Antibody Fv design against a DUF7718 domain-containing protein

The target was a DUF7718 domain-containing protein from a Chloroflexota bacterium.

Target sequence: MRHVEFRRLLEDNIALRVEFDSERGRIIHFVAQLECQFDDDETWIAVVRYDTAHGYAHRDTMHPHQREEKTRMTMQDYNEAFTMAVNDIVGRRREYYRRYETWLKK

Starting Fv, numbered sequentially along each chain: VH: EVQLQQSGADLVKPGASVKLSCTASGFTDNDYFMHWVKQRPEQGLEWIGRIYIGSGRTKYDPKFQGKATITTDTSSNTAYLQLSSLTSEDTAVYYCASLGELPVPGFAYWGQGTSVTVSS VL: DIQMTQSPASLSASVGETVTITCRASGNIINDLAWYQQKQGKSPQLLVYSTDNLADGVPSRFSGSGSGTQYSLKINSLQPEDFGSYYCQHGDIQRYTFGGGTKLEIK

Backbone model:
């Protein structure tokens, strides 16, 4: 069993947190989470999270004033799901940032 | 492949300032960080601070607030470290460094280092 | 503010020996620790990230371990190219802190 865990800045106010366990090259659990800082606050806020906590891969969309929205991923292979999750977070990080920022002002 | 090329060695007098450069190649856009690290003779590594090239925003270790200023010129893919009010404590090799590709964290790319000698 | 205490400060060993270098954090760092090798006159090179993951091209005789506040780098069957200085490093995306270093010398 191999465990990987780290946080990495994507931009000065946007970070990726990754956590996964693997066995013989196959991911058995993962978390990929987008975290953001808004305004001059040094608090890191979870904005989007992909994880396998319920026995399947899904995305949680965080909302400052409403319950989080949970979306099941269609792929069943956790290696593919993890790769897609990281690519989505990296590629859409600014979209997710701006969307959450807009929600904060409502 | 990312490569970091630093400016040459510098001999400077106490009280002066020096500006070191680090030119990056192999990045496809301005979406990366440049870090600066100090190494005094026969001593360890100290993180000075970082700049996000895309915005120019900086973060410094409190120990280097007021001593170090990190800037960038995006047209030449060059980051700079300026050190002010030099003393013998500033004699060191200074490295620029950048993070590896995802998902690998940590400083995977390093410049060759720039030696700064402050002599009275 | 997390401080990293690395030990020993220097270590003498022969080719073929197994050595262990330790790094202690002043607070819990949740496995967010890297190791670097620096050969004389050269820039540091990343060896290990996230406690126990080898960077590309790093030989399998290197291994990292630890959790909480205590971490180790183990080098099995030392080779001539392994002599040099080793640094642990904690980075919480806001600040990076290096250990004091361990100089590994040939006996």
């Amino acid at each position: 069993m191999r465990h990987v865990e780290f946080r990495r800045l994507l931009e000065d106010n946007i970070a990726l947190r990754v956590e996964f366990d693997s066995e013989r090259g196959r991911i058995i659990h993962f978390v990929a989470q987008l975290e953001c800082q808004f305004d001059d606050d040094e608090t890191w806020i979870a904005v989007v999270r992909y994880d396998t906590a319920h026995g399947y891969a899904h995305r949680d969309t965080m909302h400052p004033h409403q319950r989080e929205e949970k979306t099941r991923m269609t792929m069943q292979d956790y290696n593919e799901a993890f790769t897609m999750a990281v690519n989505d977070i990296v590629g859409r990080r600014r979209e997710y940032y701006r969307r959450y920022e807009t929600w904060l002002k409502k | 492949e990312v490569q970091l090329q630093q400016s040459g060695a510098d001999l400077v007098k106490p009280g002066a300032s020096v500006k070191l450069s680090c030119t990056a190649s192999g990045f496809t856009d301005n979406d990366y960080f440049m870090h600066w690290v100090k190494q005094r003779p026969e001593q360890g590594l100290e993180w000075i601070g970082r700049i996000y090239i895309g915005s120019g925003r900086t973060k410094y270790d409190p120990k280097f607030q007021g001593k170090a200023t990190i800037t960038t010129d995006t047209s030449s893919n060059t980051a700079y470290l300026q050190l002010s009010s030099l003393t013998s404590e500033d004699t060191a090799v200074y490295y620029c460094a950048s993070l590896g590709e995802l998902p690998v964290p940590g400083f995977a790319y390093w410049g060759q280092g720039t030696s700064v000698t402050v002599s009275s | 503010d997390i401080q990293m205490t690395q030990s020993p400060a220097s270590l003498s060993a022969s080719v073929g020996e197994t050595v262990t270098i330790t790094c202690r954090a002043s607070g819990n760092i949740i496995n967010d620790l890297a190791w670097y090798q620096q050969k004389q006159g050269k820039s540091p090179q990343l060896l290990v990230y996230s406690t126990d993951n080898l960077a590309d091209g790093v030989p399998s005789r290197f291994s990292g371990s630890g959790s909480g506040t205590q971490y180790s780098l183990k080098i099995n069957s030392l080779q001539p190219e392994d002599f040099g200085s080793y640094y642990c490093q904690h980075g919480d995306i806001q600040r990076y802190t290096f250990g004091g270093g361990t100089k590994l010398e040939i006996k």

All structures and outcomes here are computed predictions that have not been checked by measurement.

In round 1, binding with heavy-chain Arg57Lys/light-chain Asp52Leu was predicted to improve. Lys57 still lay against target Asp12, without arginine's salt bridge, while light-chain position 52 went from grazing target His3 to grazing Arg2 as well. These contacts did not explain the gain. The pair became the baseline.

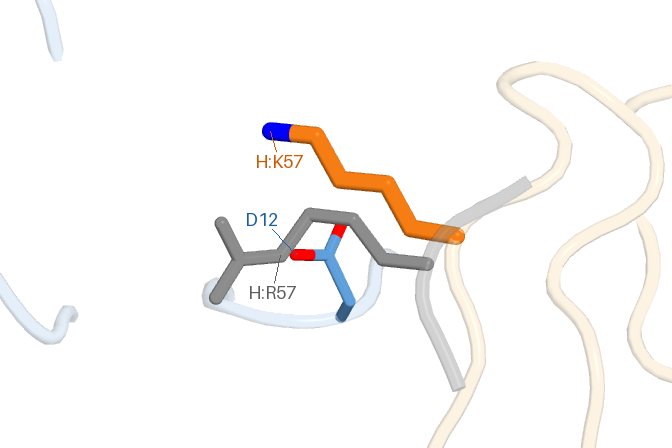
Heavy-chain Arg57Lys beside target Asp12, with the old side chain gray, the new one orange and target residues blue. Throughout, dashed lines are the polar contacts of just the one model drawn; the text counts only contacts that most of the models share.

With heavy-chain Asp31Glu/Phe33His in round 2, the modelled association seemed to deteriorate. Glu31 kept the salt bridge to target Arg93 and added one to Arg94, but approached the like-charged Glu11. His33 kept phenylalanine's contacts with target Leu9 and Glu11 but lost Leu10. Repulsion or poorer hydrophobic packing may have outweighed the extra bridge, and the baseline stayed.

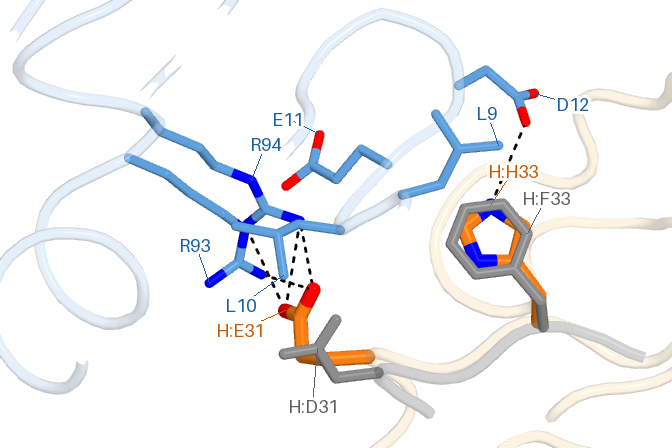
Heavy-chain Asp31Glu/Phe33His with target Leu9 through Asp12, Arg93 and Arg94.

In round 3, predicted engagement by the heavy-chain Arg50Ile/Pro105Phe variant waned sharply. Arg50 had rested on target Leu9, and Pro105 on target Phe6. The variant could not be placed reliably, so its contacts were unknown, and it was dropped.

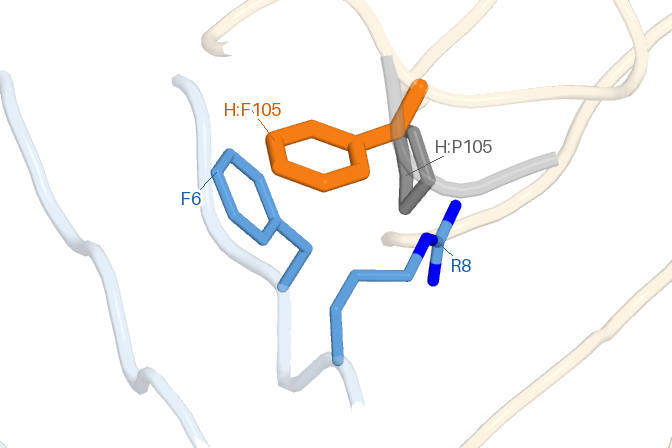
Heavy-chain Pro105Phe with target Phe6 and Arg8.

Round 4 tried heavy-chain Pro105Ile/light-chain Ile93Met; computed binding dropped steeply. Besides replacing the proline on target Phe6, this removed a branched CDR-L3 side chain nestled against target Arg7, Arg8, Leu9 and Trp44. No dependable structure emerged to show which mattered, and neither change was kept.

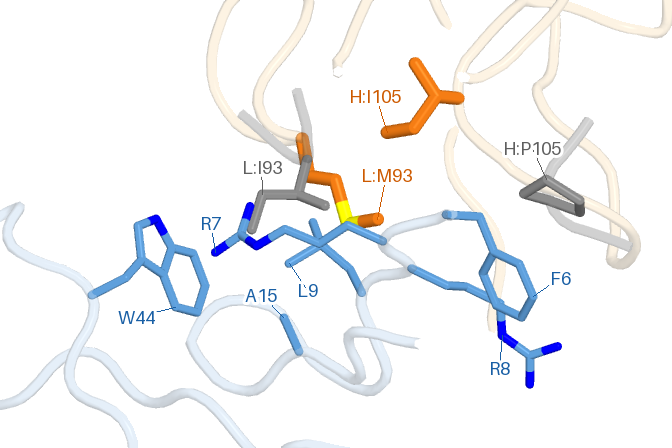
Heavy-chain Pro105Ile/light-chain Ile93Met with target Phe6 through Leu9 and Trp44.

In round 5, binding with heavy-chain Pro103Phe/light-chain Asn31Thr was predicted to improve greatly. In CDR-H3, Pro103 had met only target Phe6, whereas phenylalanine also reached Val18, Phe82 and Val86. Backbone hydrogen bonds to target Arg8 appeared at heavy-chain Glu101 and Leu102, while Val104 lost its bond and Leu102 its packing there. Light-chain residue 31 only brushed target Glu5 before and after. The ring's reach across a hydrophobic patch between strands and helix was therefore the likelier cause, though it was never tested alone. Both changes entered the baseline.

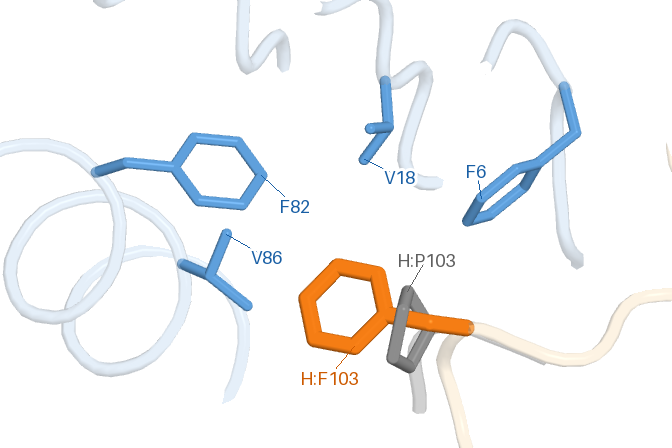
Heavy-chain Pro103Phe with target Phe6, Val18, Phe82 and Val86.

With heavy-chain Leu99Tyr and light-chain Asp32Ile/Ser50Tyr in round 6, the modelled association seemed to hold. Tyr50 settled against target Glu5 and Phe6, which serine had only skimmed. However, Tyr99 lost leucine's packing on target Arg8, and Ile32 lost aspartate's on target Phe6. Gains and losses may have cancelled, and the baseline stood.

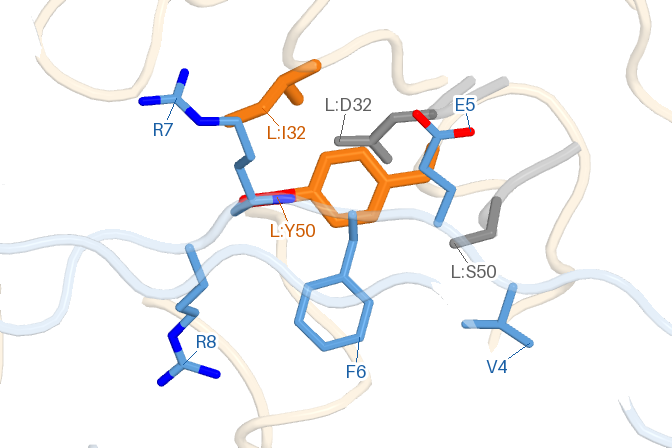
Light-chain Asp32Ile/Ser50Tyr with target Val4 through Arg8.

In round 7, predicted engagement by the variant with heavy-chain Asp31Glu/Arg50Val and light-chain Ser50Tyr waned sharply. Val50 lost arginine's packing on target Leu9 and salt bridge to Asp12. Glu31 again bridged target Arg93 and Arg94 close to Glu11. Tyr50 gained packing on target Val4 and Phe6, but heavy-chain Pro105 and light-chain Asp32 came off Phe6, and heavy-chain Phe33 off target Asp12. Losing the arginine plausibly contributed, and nothing was kept.

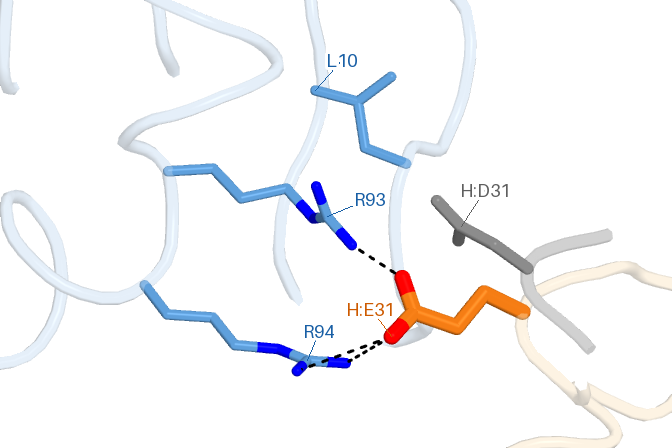
Heavy-chain Asp31Glu with target Leu10, Arg93 and Arg94.

Round 8 tried heavy-chain Leu102Val/light-chain Tyr49Arg; computed binding fell far below the baseline. Leu102 had contacted target Leu16 and made a backbone hydrogen bond to Arg8, while the framework residue Tyr49 had grazed target Arg2. Valine may have been too short, or the new arginine repelled by Arg2, but the discarded variant gave no trustworthy structure to check.

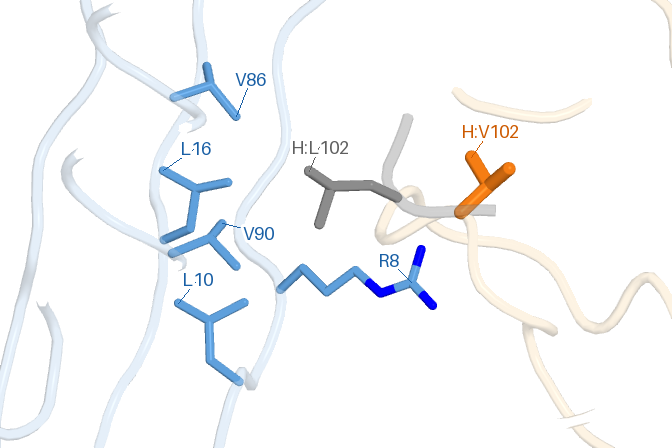
Heavy-chain Leu102Val overlaid on the baseline, with target Arg8, Leu10, Leu16, Val86 and Val90.

In round 9, binding with heavy-chain Leu102Tyr and light-chain Thr31Ser/Tyr49Asp was predicted to worsen greatly. The leucine on target Leu16 was again replaced, along with two residues that had scarcely met target Glu5 and Arg2. The new contacts were uncertain, and the baseline stayed. Leucine's size may suit this site, but light-chain Tyr49 changed in both rounds too.

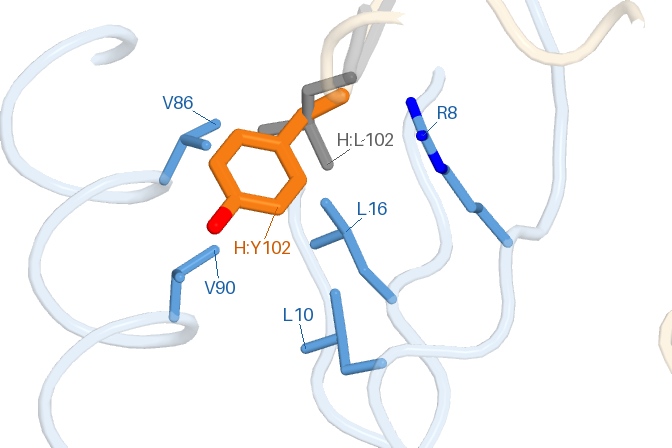
Heavy-chain Leu102Tyr with target Arg8, Leu10, Leu16, Val86 and Val90.

With heavy-chain Asp31Glu/Gly100Arg and light-chain Ser50Ala in round 10, the modelled association seemed to deteriorate severely. Asp31 had bridged to target Arg93, Gly100 had made a backbone hydrogen bond to target Arg8, and Ser50 had skimmed target His3 through Phe6. A long side chain might not fit in glycine's place, though no reliable structure showed this. The variant was dropped.

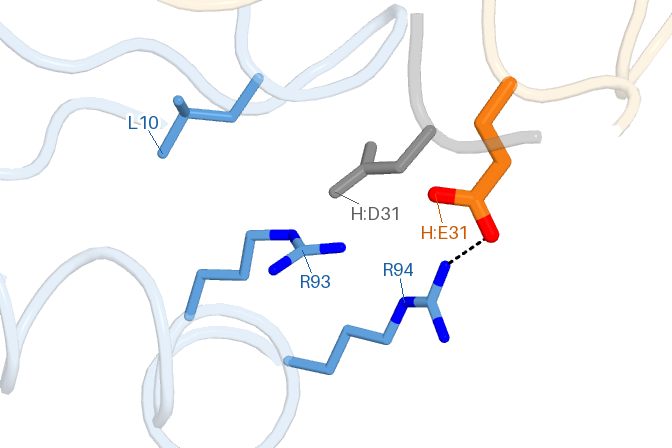
Heavy-chain Asp31Glu beside target Leu10, Arg93 and Arg94.

In round 11, predicted engagement by the heavy-chain Gly100Trp/Pro105Trp variant waned steeply. Bulky rings replaced small residues that had met target Arg8 and Phe6, respectively, and may have crowded CDR-H3. The variant's placement remained unresolved, and the baseline stood.

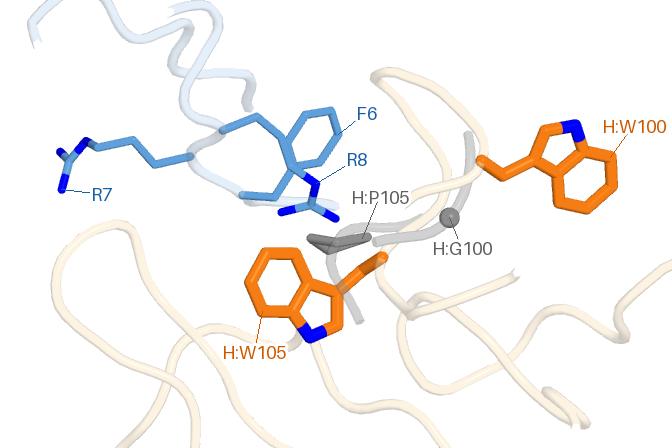
Heavy-chain Gly100Trp/Pro105Trp with target Phe6, Arg7 and Arg8.

Round 12 tried heavy-chain Asp31Asn/Pro105Gln and light-chain Leu52Asp; computed binding rose. Asn31 traded the salt bridge with target Arg93 for a hydrogen bond to Arg94, and Gln105 kept proline's contact with target Phe6. The restored Asp52 formed a salt bridge to target Arg2, where leucine had only brushed His3. Heavy-chain Val104 regained its backbone bond to target Arg8, while heavy-chain Phe103 left target Val18. The new bridge, or less negative charge near target Glu11, may have helped. All three changes joined the baseline.

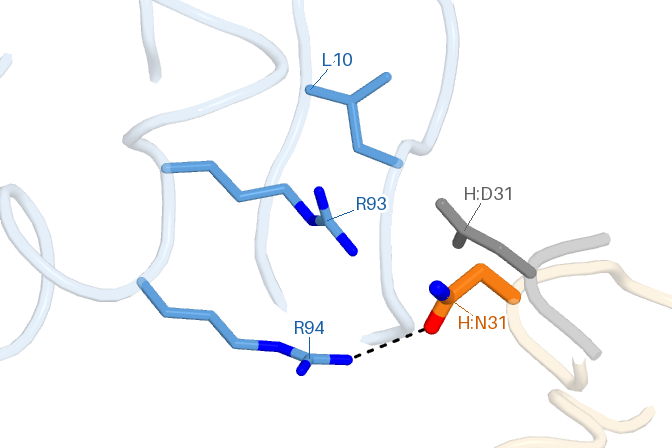
Heavy-chain Asp31Asn with target Leu10, Arg93 and Arg94.

In round 13, binding with heavy-chain Glu101Pro/light-chain Ile30Gly was predicted to hold. Pro101 preserved the backbone hydrogen bond to target Arg8, and Gly30 gave up isoleucine's contact with target Glu5. Neither original side chain appeared essential, but the baseline was retained.

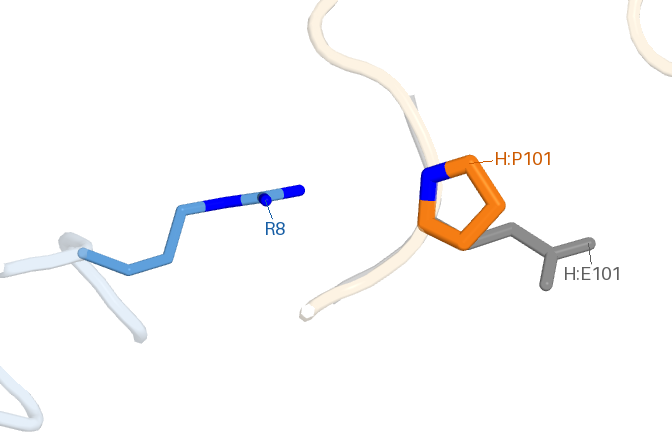
Heavy-chain Glu101Pro with target Arg8.

With heavy-chain Tyr52Trp/Glu101Ile and light-chain Ile93Val in round 14, the modelled association seemed to deteriorate greatly. Trp52 lay on target Leu10 and Glu11 instead of Glu11 and Asp12, and heavy-chain Arg50 came off target Leu9. Ile101 kept the backbone bond to target Arg8, but the shorter Val93 lost its packing on that residue. Disturbed packing in either chain could have been responsible, and nothing was kept.

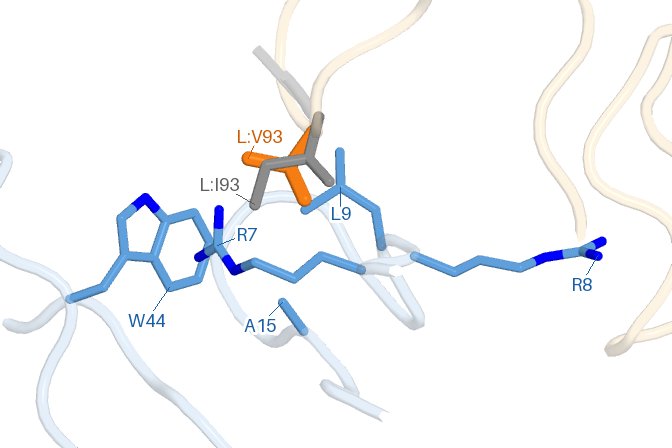
Light-chain Ile93Val with target Arg7, Arg8, Leu9, Ala15 and Trp44.

In round 15, predicted engagement by the heavy-chain Phe33Gln/Leu99Ser variant waned sharply. Phe33 had covered target Leu9, Glu11 and Asp12, and Leu99 had leaned on target Arg8. The polar replacements probably sacrificed that packing, although the complex could not be modelled with confidence. The baseline stayed.

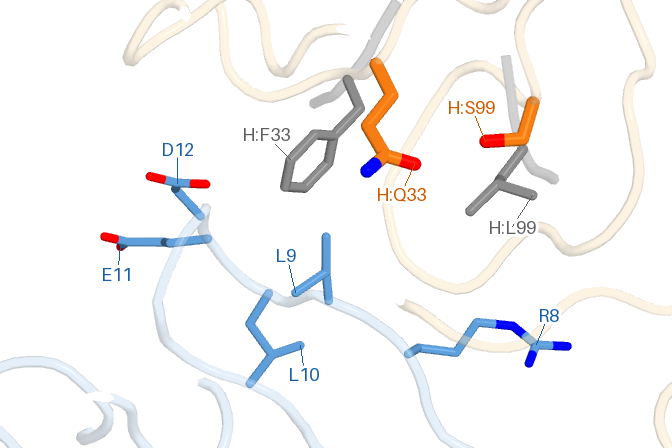
Heavy-chain Phe33Gln/Leu99Ser with target Arg8 through Asp12.

The best design came from round 12 and was predicted to bind far better than the start. It carried heavy-chain Asp31Asn/Arg57Lys/Pro103Phe/Pro105Gln and light-chain Asn31Thr.

Final Fv: VH: EVQLQQSGADLVKPGASVKLSCTASGFTDNNYFMHWVKQRPEQGLEWIGRIYIGSGKTKYDPKFQGKATITTDTSSNTAYLQLSSLTSEDTAVYYCASLGELFVQGFAYWGQGTSVTVSS VL: DIQMTQSPASLSASVGETVTITCRASGNIITDLAWYQQKQGKSPQLLVYSTDNLADGVPSRFSGSGSGTQYSLKINSLQPEDFGSYYCQHGDIQRYTFGGGTKLEIK

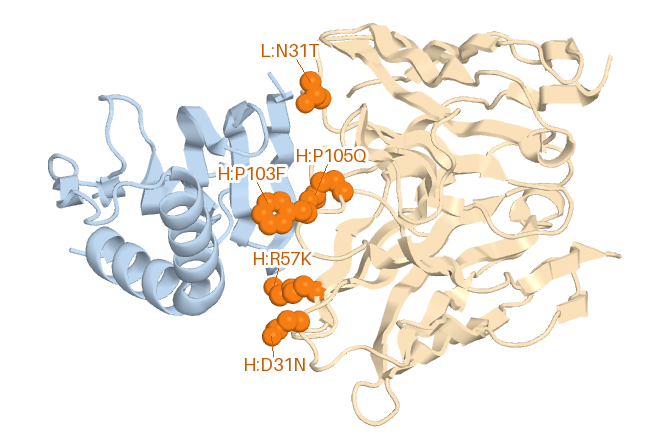
The whole final complex, with the target pale blue, the binder pale orange and side chains that differ from the start as orange spheres.

The predictions favored a CDR-H3 backbone hydrogen-bonded to target Arg8, with an aromatic ring at heavy-chain 103 against target Phe6, Phe82 and Val86. In the heavy chain they also favored glycine at 100, leucine at 102, Phe33 and Arg50 over target Leu9, and a neutral amide at 31 by target Arg94. In the light chain they favored Ile93 against target Arg7 through Leu9 and Trp44 and, in the final setting, an acid at 52 facing target Arg2.

They disfavored variants with glutamate at heavy-chain 31, polar residues at 33, bulk at 100 or large hydrophobic residues at 105, where glutamine was accommodated. Because every round combined changes, each of these preferences remains an inference.